Mutating a nanobody against an anti-sigma factor antagonist

The target is the anti-sigma factor antagonist from Aquamicrobium aerolatum: MSITFDKTDKALIVGLQGRLDSTNSAAVEKEIFEQLGSDHVVMDVSRLDYISSAGLRVVLVVAKKLQRDGGKFILSGMQPHIRDVFDISGFLSILTTADNRDAALGQL

The starting nanobody, numbered sequentially rather than by an antibody scheme: QVQLVESGGGLVQPGGSLRLSCAASGFTGYAGAMGWFRQDPGKEREFVAALSLSDGSTAYADSVKGRFTISRDNAKNTLYLQMNNPKPEDTAVYYCARGFFDFDSFENGEEPYWGQGTQVTVSS

Predicted starting complex, target first:
């Protein structure tokens, strides 16, 4: 599991790579919250290969934080098997999504 | 747009009955739970009842077990709380909630979506 942060003039881009599960979700959440500010957030999951319910909770907690603060949160780049997890859980009805980073930035 | 709208609150006499409704709209998926919490001013929200969206199983707080019944109308996407034999200590703002995870997370109040609440007052 690795995480990247790329602060642009439009948004903070949070890149997730590998597996997001109960073994690392608390640490990932902490790192993301340490980097959050007043920016919009694009969470790029194009290199995410696995997500558990603990991982879904991290995504939801970050999205709720942005909603409370009046910022935008966009989830981008879901691979088909990751999208299926979000779809089954019902998260696609409550998240803004995009096909890739450029599309996400274009929505801001 | 997702939304939870409670209705049916009001004044009720001890030993009477009241039925709360929660209209849910815009949600997709069939995992997780829906349910009810309640809150007195200055206190934390307290779990009341939950219903699993996948299999219909239910859970209740001990304080309401045997008196309150949670149910759902799938055709209307509406959740109900039937409050029989209410007591003055049941006075609170009642909140509908939609959770996406397991019952343990739901009962702990870790759910992302809440309604705005409906007041129930049981006269003393």
């Amino acid at each position: 599991m690795s995480i990247t942060f790329d602060k642009t003039d439009k948004a903070l881009i949070v890149g997730l790579q590998g597996r997001l599960d109960s073994t690392n979700s608390a640490a990932v959440e902490k790192e993301i919250f340490e980097q959050l500010g007043s920016d919009h957030v694009v969470m790029d999951v194009s290199r995410l290969d696995y997500i558990s319910s603990a991982g879904l909770r991290v995504v939801l907690v970050v999205a709720k934080k942005l909603q409370r603060d009046g910022g935008k949160f966009i989830l981008s780049g879901m691979q088909p098997h990751i999208r299926d997890v979000f779809d089954i859980s019902g998260f696609l009805s409550i998240l803004t999504t995009a096909d890739n980073r450029d599309a996400a930035l274009g929505q801001l | 747009q997702v939304q939870l709208v409670e209705s049916g609150g009001g004044l009720v006499q001890p030993g009477g009955s009241l039925r709360l409704s929660c209209a849910a709209s815009g949600f997709t998926g069939y995992a997780g739970a829906m349910g009810w919490f309640r809150q007195d001013p200055g206190k934390e929200r307290e779990f009341v009842a939950a219903l699993s969206l996948s299999d219909g199983s239910t859970a209740y707080a001990d304080s309401v077990k045997g008196r309150f019944t949670i149910s759902r109308d799938n055709a209307k996407n509406t959740l109900y709380l039937q409050m029989n034999n209410p007591k003055p200590e049941d006075t609170a703002v009642y909140y509908c909630a939609r959770g996406f995870f397991d019952f343990d997370s739901f009962e702990n109040g870790e759910e992302p979506y809440w309604g705005q609440g409906t007041q129930v007052t049981v006269s003393s």

Every structure and binding outcome here is a computed prediction, with no experiment behind it.

We begin in the nanobody's CDR3, where Phe100 and Ser105 have no assignable partners because the starting design cannot be placed reliably on the target. Should F100Y with S105G be considered a gain-of-binding variant? No, it is predicted to lose binding. Its placement is also uncertain, so contacts cannot tell us why.

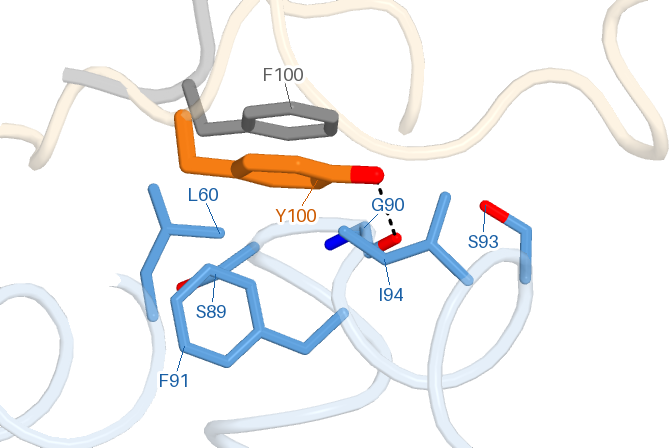
F100Y, with the old side chain in gray, the new one in orange, and target residues including Leu60, Phe91 and Ile94 in blue. Throughout, dashed lines are the polar contacts of just the one model drawn; the description keeps to bonds found in a majority of the models.

In CDR1, Phe27 and Gly29 likewise have no settled partners. If we introduce F27Y and G29L, should we expect the starting design to improve? No, expect a decline. The added hydroxyl and leucine side chain bring no defined interface to interpret.

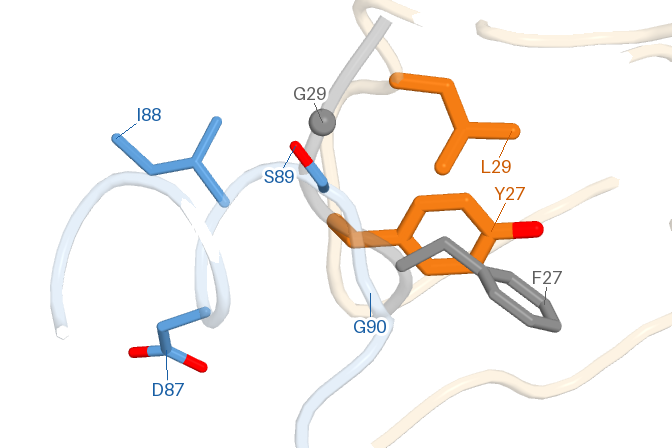
F27Y and G29L near target Asp87, Ile88, Ser89 and Gly90, with the old binder laid onto the new pose.

Now make the same two residues aliphatic and positively charged. Is F27L with G29R a gain or a loss, in your view? Seemingly a loss, by the prediction. The binding geometry remains unresolved, and so does the reason.

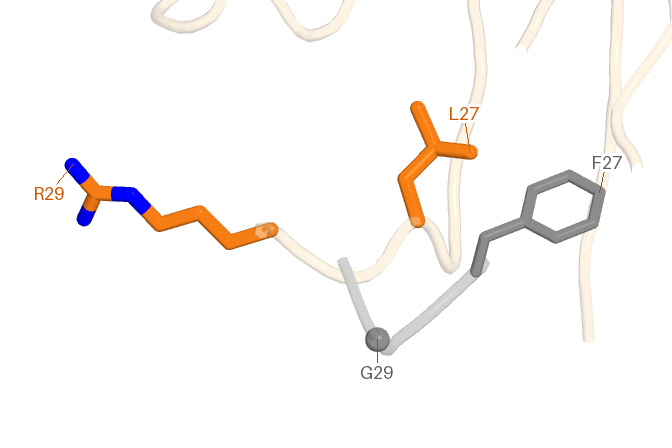
F27L and G29R, with the old binder laid onto the new pose and no target residue near enough to draw.

F101S replaces a CDR3 ring, also without assigned contacts, with a small polar group. Does this count as a gain of binding? No, predicted binding falls, again without a dependable complex to explain it. We keep the starting design.

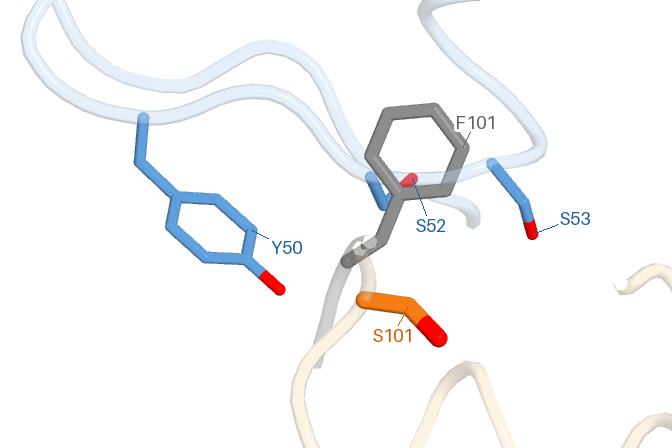
F101S near target Tyr50, Ser52 and Ser53, with the old binder laid onto the new pose.

Pro112, late in CDR3, has no identifiable partner either. If we introduce P112N, should the binder improve? Yes, improvement is expected. The nanobody now takes a defined position, with a backbone hydrogen bond between Asn112 and target Lys64. Proline restricts the main chain and lacks an amide hydrogen, so replacing it may let the loop adopt a shape that fits. This becomes the best design so far.

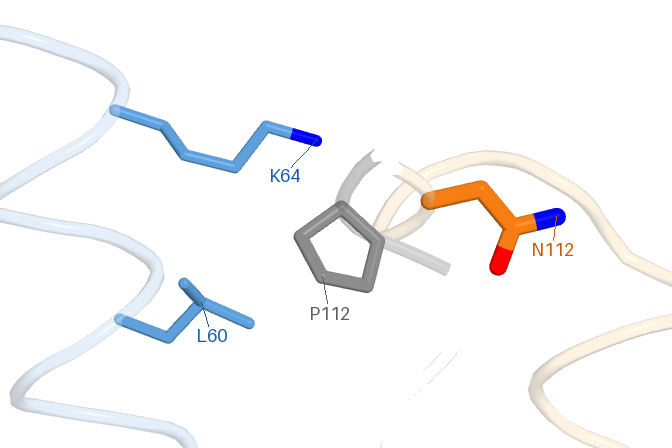
P112N beside target Leu60 and Lys64.

The binder's Phe100 now rests against target Gly90, Phe91 and Ile94. Would you call F100M a gain or a loss? The prediction points to a loss. Met100 touches the same residues, so the contacts alone do not explain it; perhaps the ring fits better in this version of the loop.

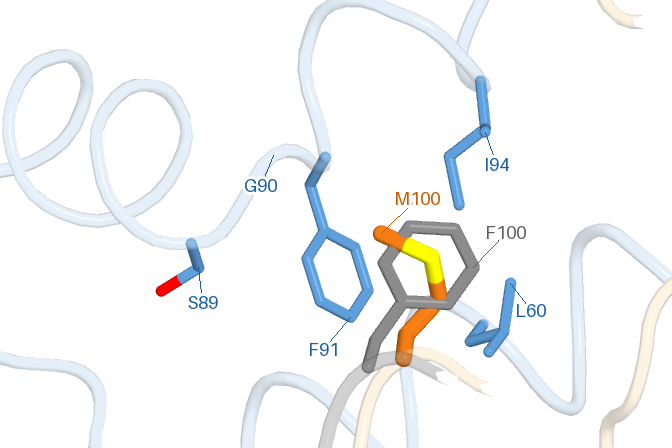
F100M among target Leu60, Gly90, Phe91 and Ile94.

Next door, Phe101 lies against target Leu56, Arg57, Leu60 and Phe91. Should F100M together with F101L be considered a gain-of-binding variant? Yes, it gains predicted binding. Met100 keeps its predecessor's partners and adds target Leu60, while Leu101 meets Arg57 and Leu60. Elsewhere, binder Glu111 picks up target Lys64, and binder Tyr113 leaves target Leu60. Since F100M alone is unfavorable, F101L makes the difference, at least beside methionine, perhaps because a smaller side chain lets the pair settle together. Both mutations are carried forward.

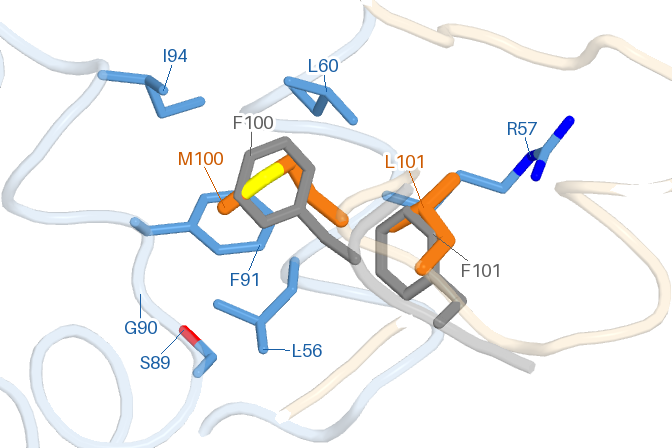
F100M and F101L with target Leu56, Arg57, Leu60, Phe91 and Ile94.

Met100 now sits on target Leu60, Gly90, Phe91 and Ile94. If we introduce M100Q, should we expect improvement? No, expect a steep decline, with no reliable placement left. Glutamine is about as long as methionine, but its polar amide probably suits this greasy patch poorly, since burying it would cost hydrogen bonds to water.

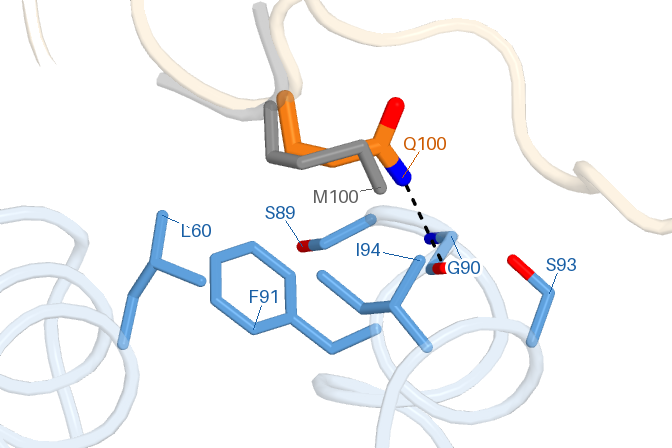
M100Q among target Leu60, Gly90, Phe91 and Ile94.

Phe27 in CDR1 and Tyr113 in CDR3 both lean on target Ile94, and Tyr113 also meets target Lys64. Is F27N with Y113I a gain or a loss? Seemingly a large loss, and the modelled complex becomes uncertain. Removing both rings may strip away the packing around Ile94, though we cannot divide the blame.

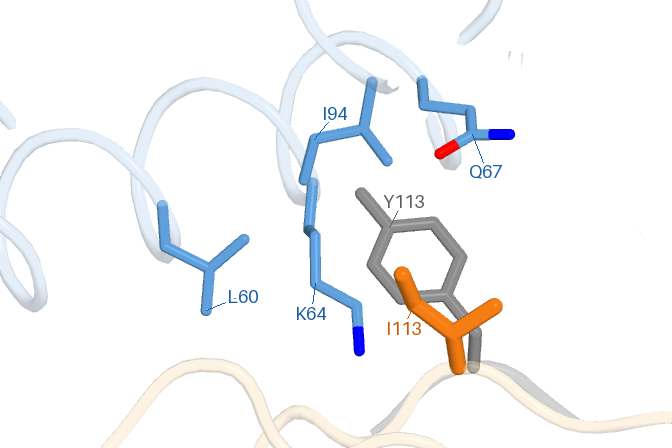
Y113I near target Leu60, Lys64, Gln67 and Ile94.

Ala31 in CDR1 touches target Ser89. Should we regard A31K as a gain of binding? Yes, binding is predicted to improve. Lys31 lies against target Ile88 instead. No salt bridge appears, so the benefit may come from the reach of lysine's hydrocarbon stem. A31K joins the best design so far.

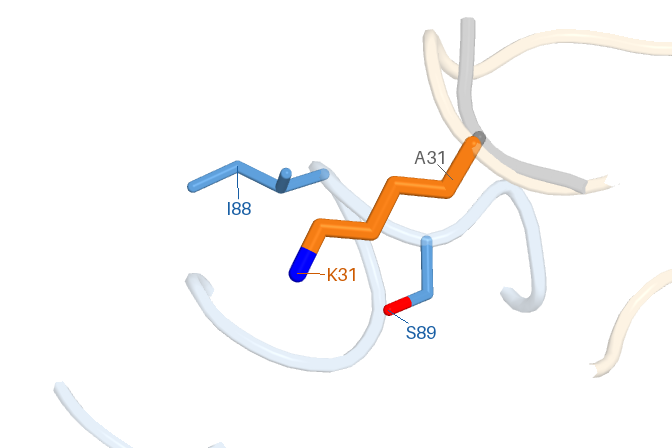
A31K beside target Ile88 and Ser89.

Gly26, also in CDR1, only grazes target Ser93. If we introduce G26S, should the binder get better? No, expect a sharp decline and the loss of a dependable placement. So faint a contact hardly explains that. Glycine allows backbone angles that other residues resist, and the loop may need them here.

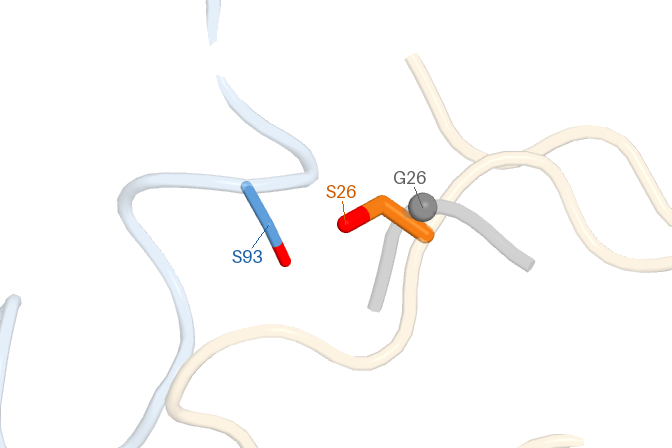
G26S beside target Ser93.

The binder's Lys31 touches target Ile88, while its Glu111, in CDR3, lies along target Leu60, Val61 and Lys64. Would you judge K31W with E111D a gain or a loss? A loss, according to the prediction. Yet Trp31 contacts target Ile88 and Ser89, Asp111 forms a salt bridge with target Arg57, and Leu101 adds target Leu56. The shorter aspartate gives up glutamate's packing, which the salt bridge may not repay, but the bulky tryptophan could also be responsible.

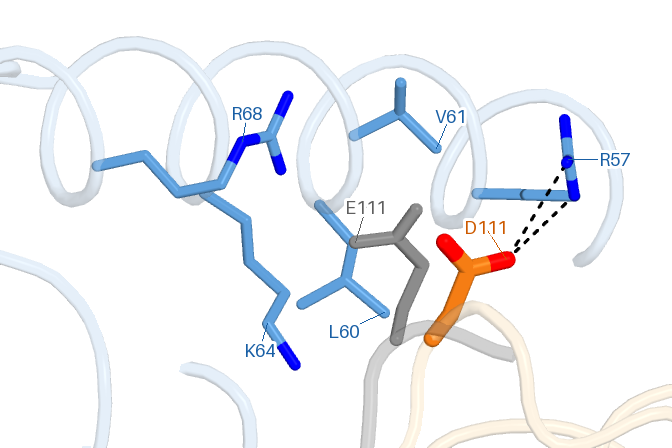
E111D among target Arg57, Leu60, Val61, Lys64 and Arg68.

In the best design so far, Leu101 presses against target Arg57 and Leu60. Is L101P a gain-of-binding variant? No, it loses heavily in predicted binding, and its position on the target becomes unclear. Proline probably both shortens the nonpolar reach and constrains the CDR3 backbone unfavorably.

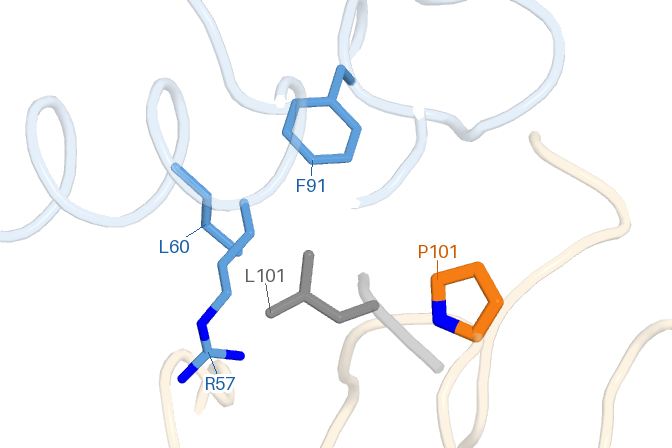
L101P near target Arg57, Leu60 and Phe91, with the variant laid onto the earlier design's pose.

Take that same leucine along with Tyr113, which at this stage touches target Leu60 and Ile94. If we introduce L101T and Y113S, should we expect improvement? No, expect a large decline, with no trustworthy contacts to inspect. Small hydroxyl-bearing side chains probably cover the surface around target Leu60 poorly, although either mutation could dominate.

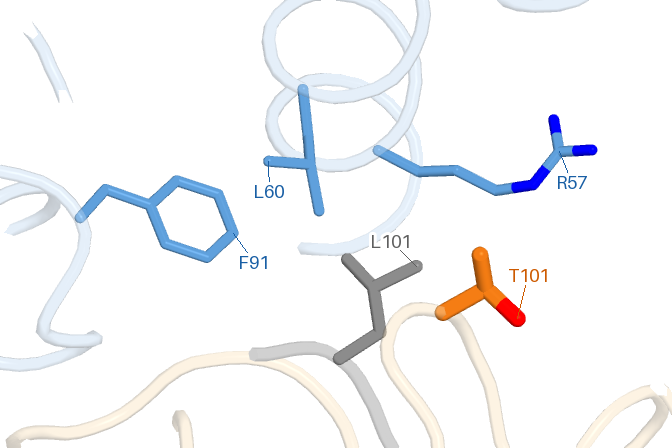
L101T near target Arg57, Leu60 and Phe91.

Tyr30 in CDR1 makes a backbone-to-backbone hydrogen bond with target Ile88, and Glu111 still lies along target Leu60, Val61 and Lys64. Is Y30S with E111W a gain or a loss, in your view? Seemingly neither; the prediction is a wash. Ser30 keeps the hydrogen bond, which needs no particular side chain, while Trp111 finds no lasting partner. Binder Lys31 adds target Ser89, Met100 gains target Leu60, Leu101 trades target Leu60 for Leu56, and Ser105 loses its hydrogen bond to target Arg57. These shifts may cancel out. Neither mutation is kept.

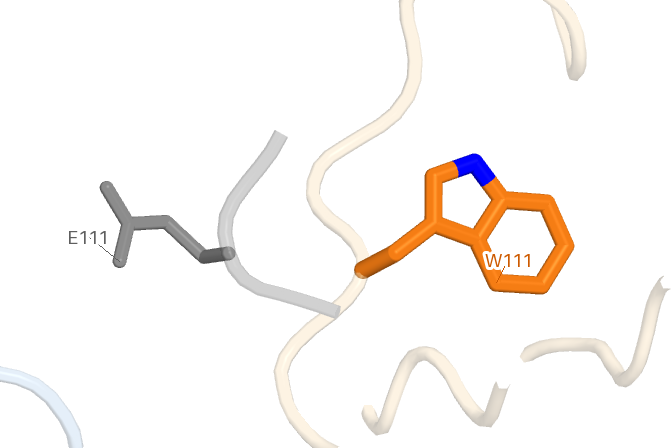
E111W, with the old binder laid onto the new pose and no target residue near enough to draw.

Return to Phe27, on target Ile94, and Tyr113, on target Leu60 and Ile94. Should F27P with Y113F be considered a gain? No, predicted binding drops sharply, and the complex is no longer well defined. Proline removes a ring and may distort CDR1, making it the likelier culprit, but the missing tyrosine hydroxyl could matter too.

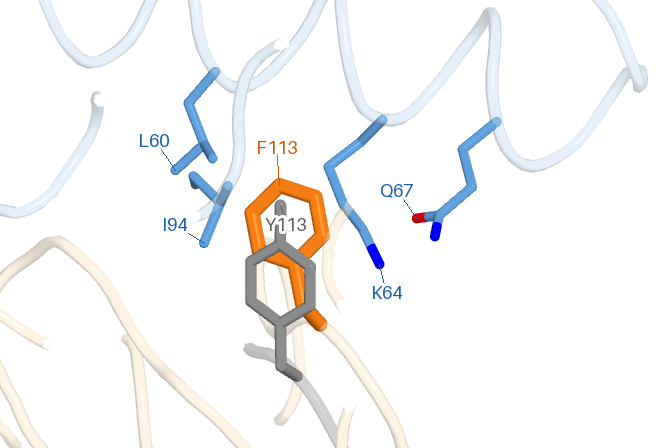
Y113F near target Leu60, Lys64, Gln67 and Ile94.

In CDR3, Ser105 hydrogen-bonds to target Arg57, and Glu111 rests on target Leu60, Val61 and Lys64. If we introduce S105T and E111L, should we expect the binder to improve? Yes, improvement is expected. Thr105 keeps the hydrogen bond, and Leu111 retains glutamate's partners while adding target Arg57. Binder Met100 regains target Leu60, although binder Glu110 loses a salt bridge to target Arg57. Leucine plausibly suits this helix face, where nonpolar side chains lie beside the hydrocarbon stems of arginine and lysine. Threonine's extra methyl may also help, and neither mutation is tested alone. Both are kept.

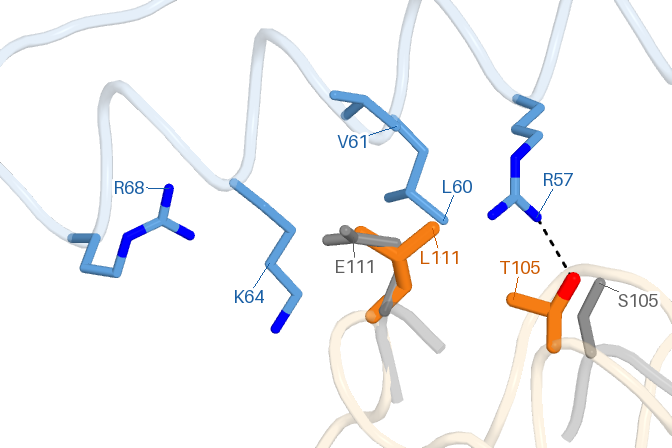
E111L and S105T with target Arg57, Leu60, Val61, Lys64 and Arg68.

That variant is the best overall, predicted to be far better than the start, and it carries A31K, F100M, F101L, S105T, E111L and P112N: QVQLVESGGGLVQPGGSLRLSCAASGFTGYKGAMGWFRQDPGKEREFVAALSLSDGSTAYADSVKGRFTISRDNAKNTLYLQMNNPKPEDTAVYYCARGMLDFDTFENGELNYWGQGTQVTVSS

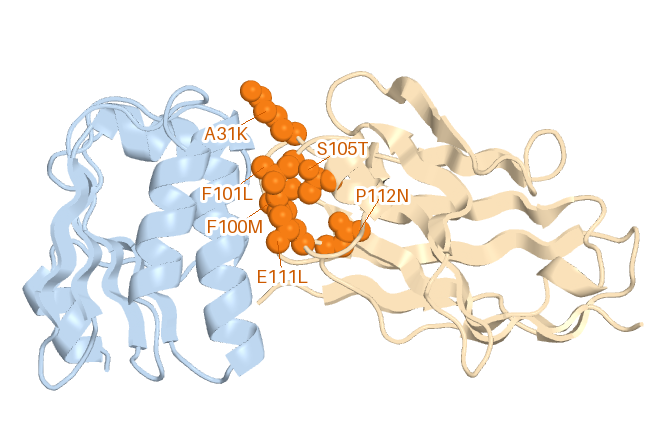
The whole final complex, with the target in pale blue, the binder in pale orange, and side chains that differ from the start as orange spheres.

What, then, does this target want from a binder? The predictions favor nonpolar cover over two neighboring stretches, the helix face from Leu56 to Lys64 and the segment from Ile88 to Ile94. CDR3 supplies most of it. Methionine at binder position 100, paired with leucine at 101, spans target Leu60 and Phe91; leucine at 111 lies along the helix; and tyrosine at 113 links target Lys64 and Ile94. Around this core, the predictions favor a small hydroxyl side chain at binder position 105 for target Arg57, and asparagine over proline at 112, with its backbone hydrogen bond to target Lys64.

In CDR1, the favored arrangement keeps Gly26, Phe27 against target Ile94, and Thr28 with a backbone hydrogen bond to target Ser93. Lysine is preferred to alanine at binder position 31, where it reaches target Ile88 or, in the final design, Ser89.

The predictions argue against glutamine at binder position 100, proline at 101 and serine at 26. They also disfavor small polar residues at 101 and replacements of Phe27 or Tyr113, though much of that evidence comes from paired mutations. A new salt bridge is no guarantee of better predicted binding here, and neighboring side chains are best judged together, since Met100 loses ground beside phenylalanine yet belongs to the favored design beside leucine.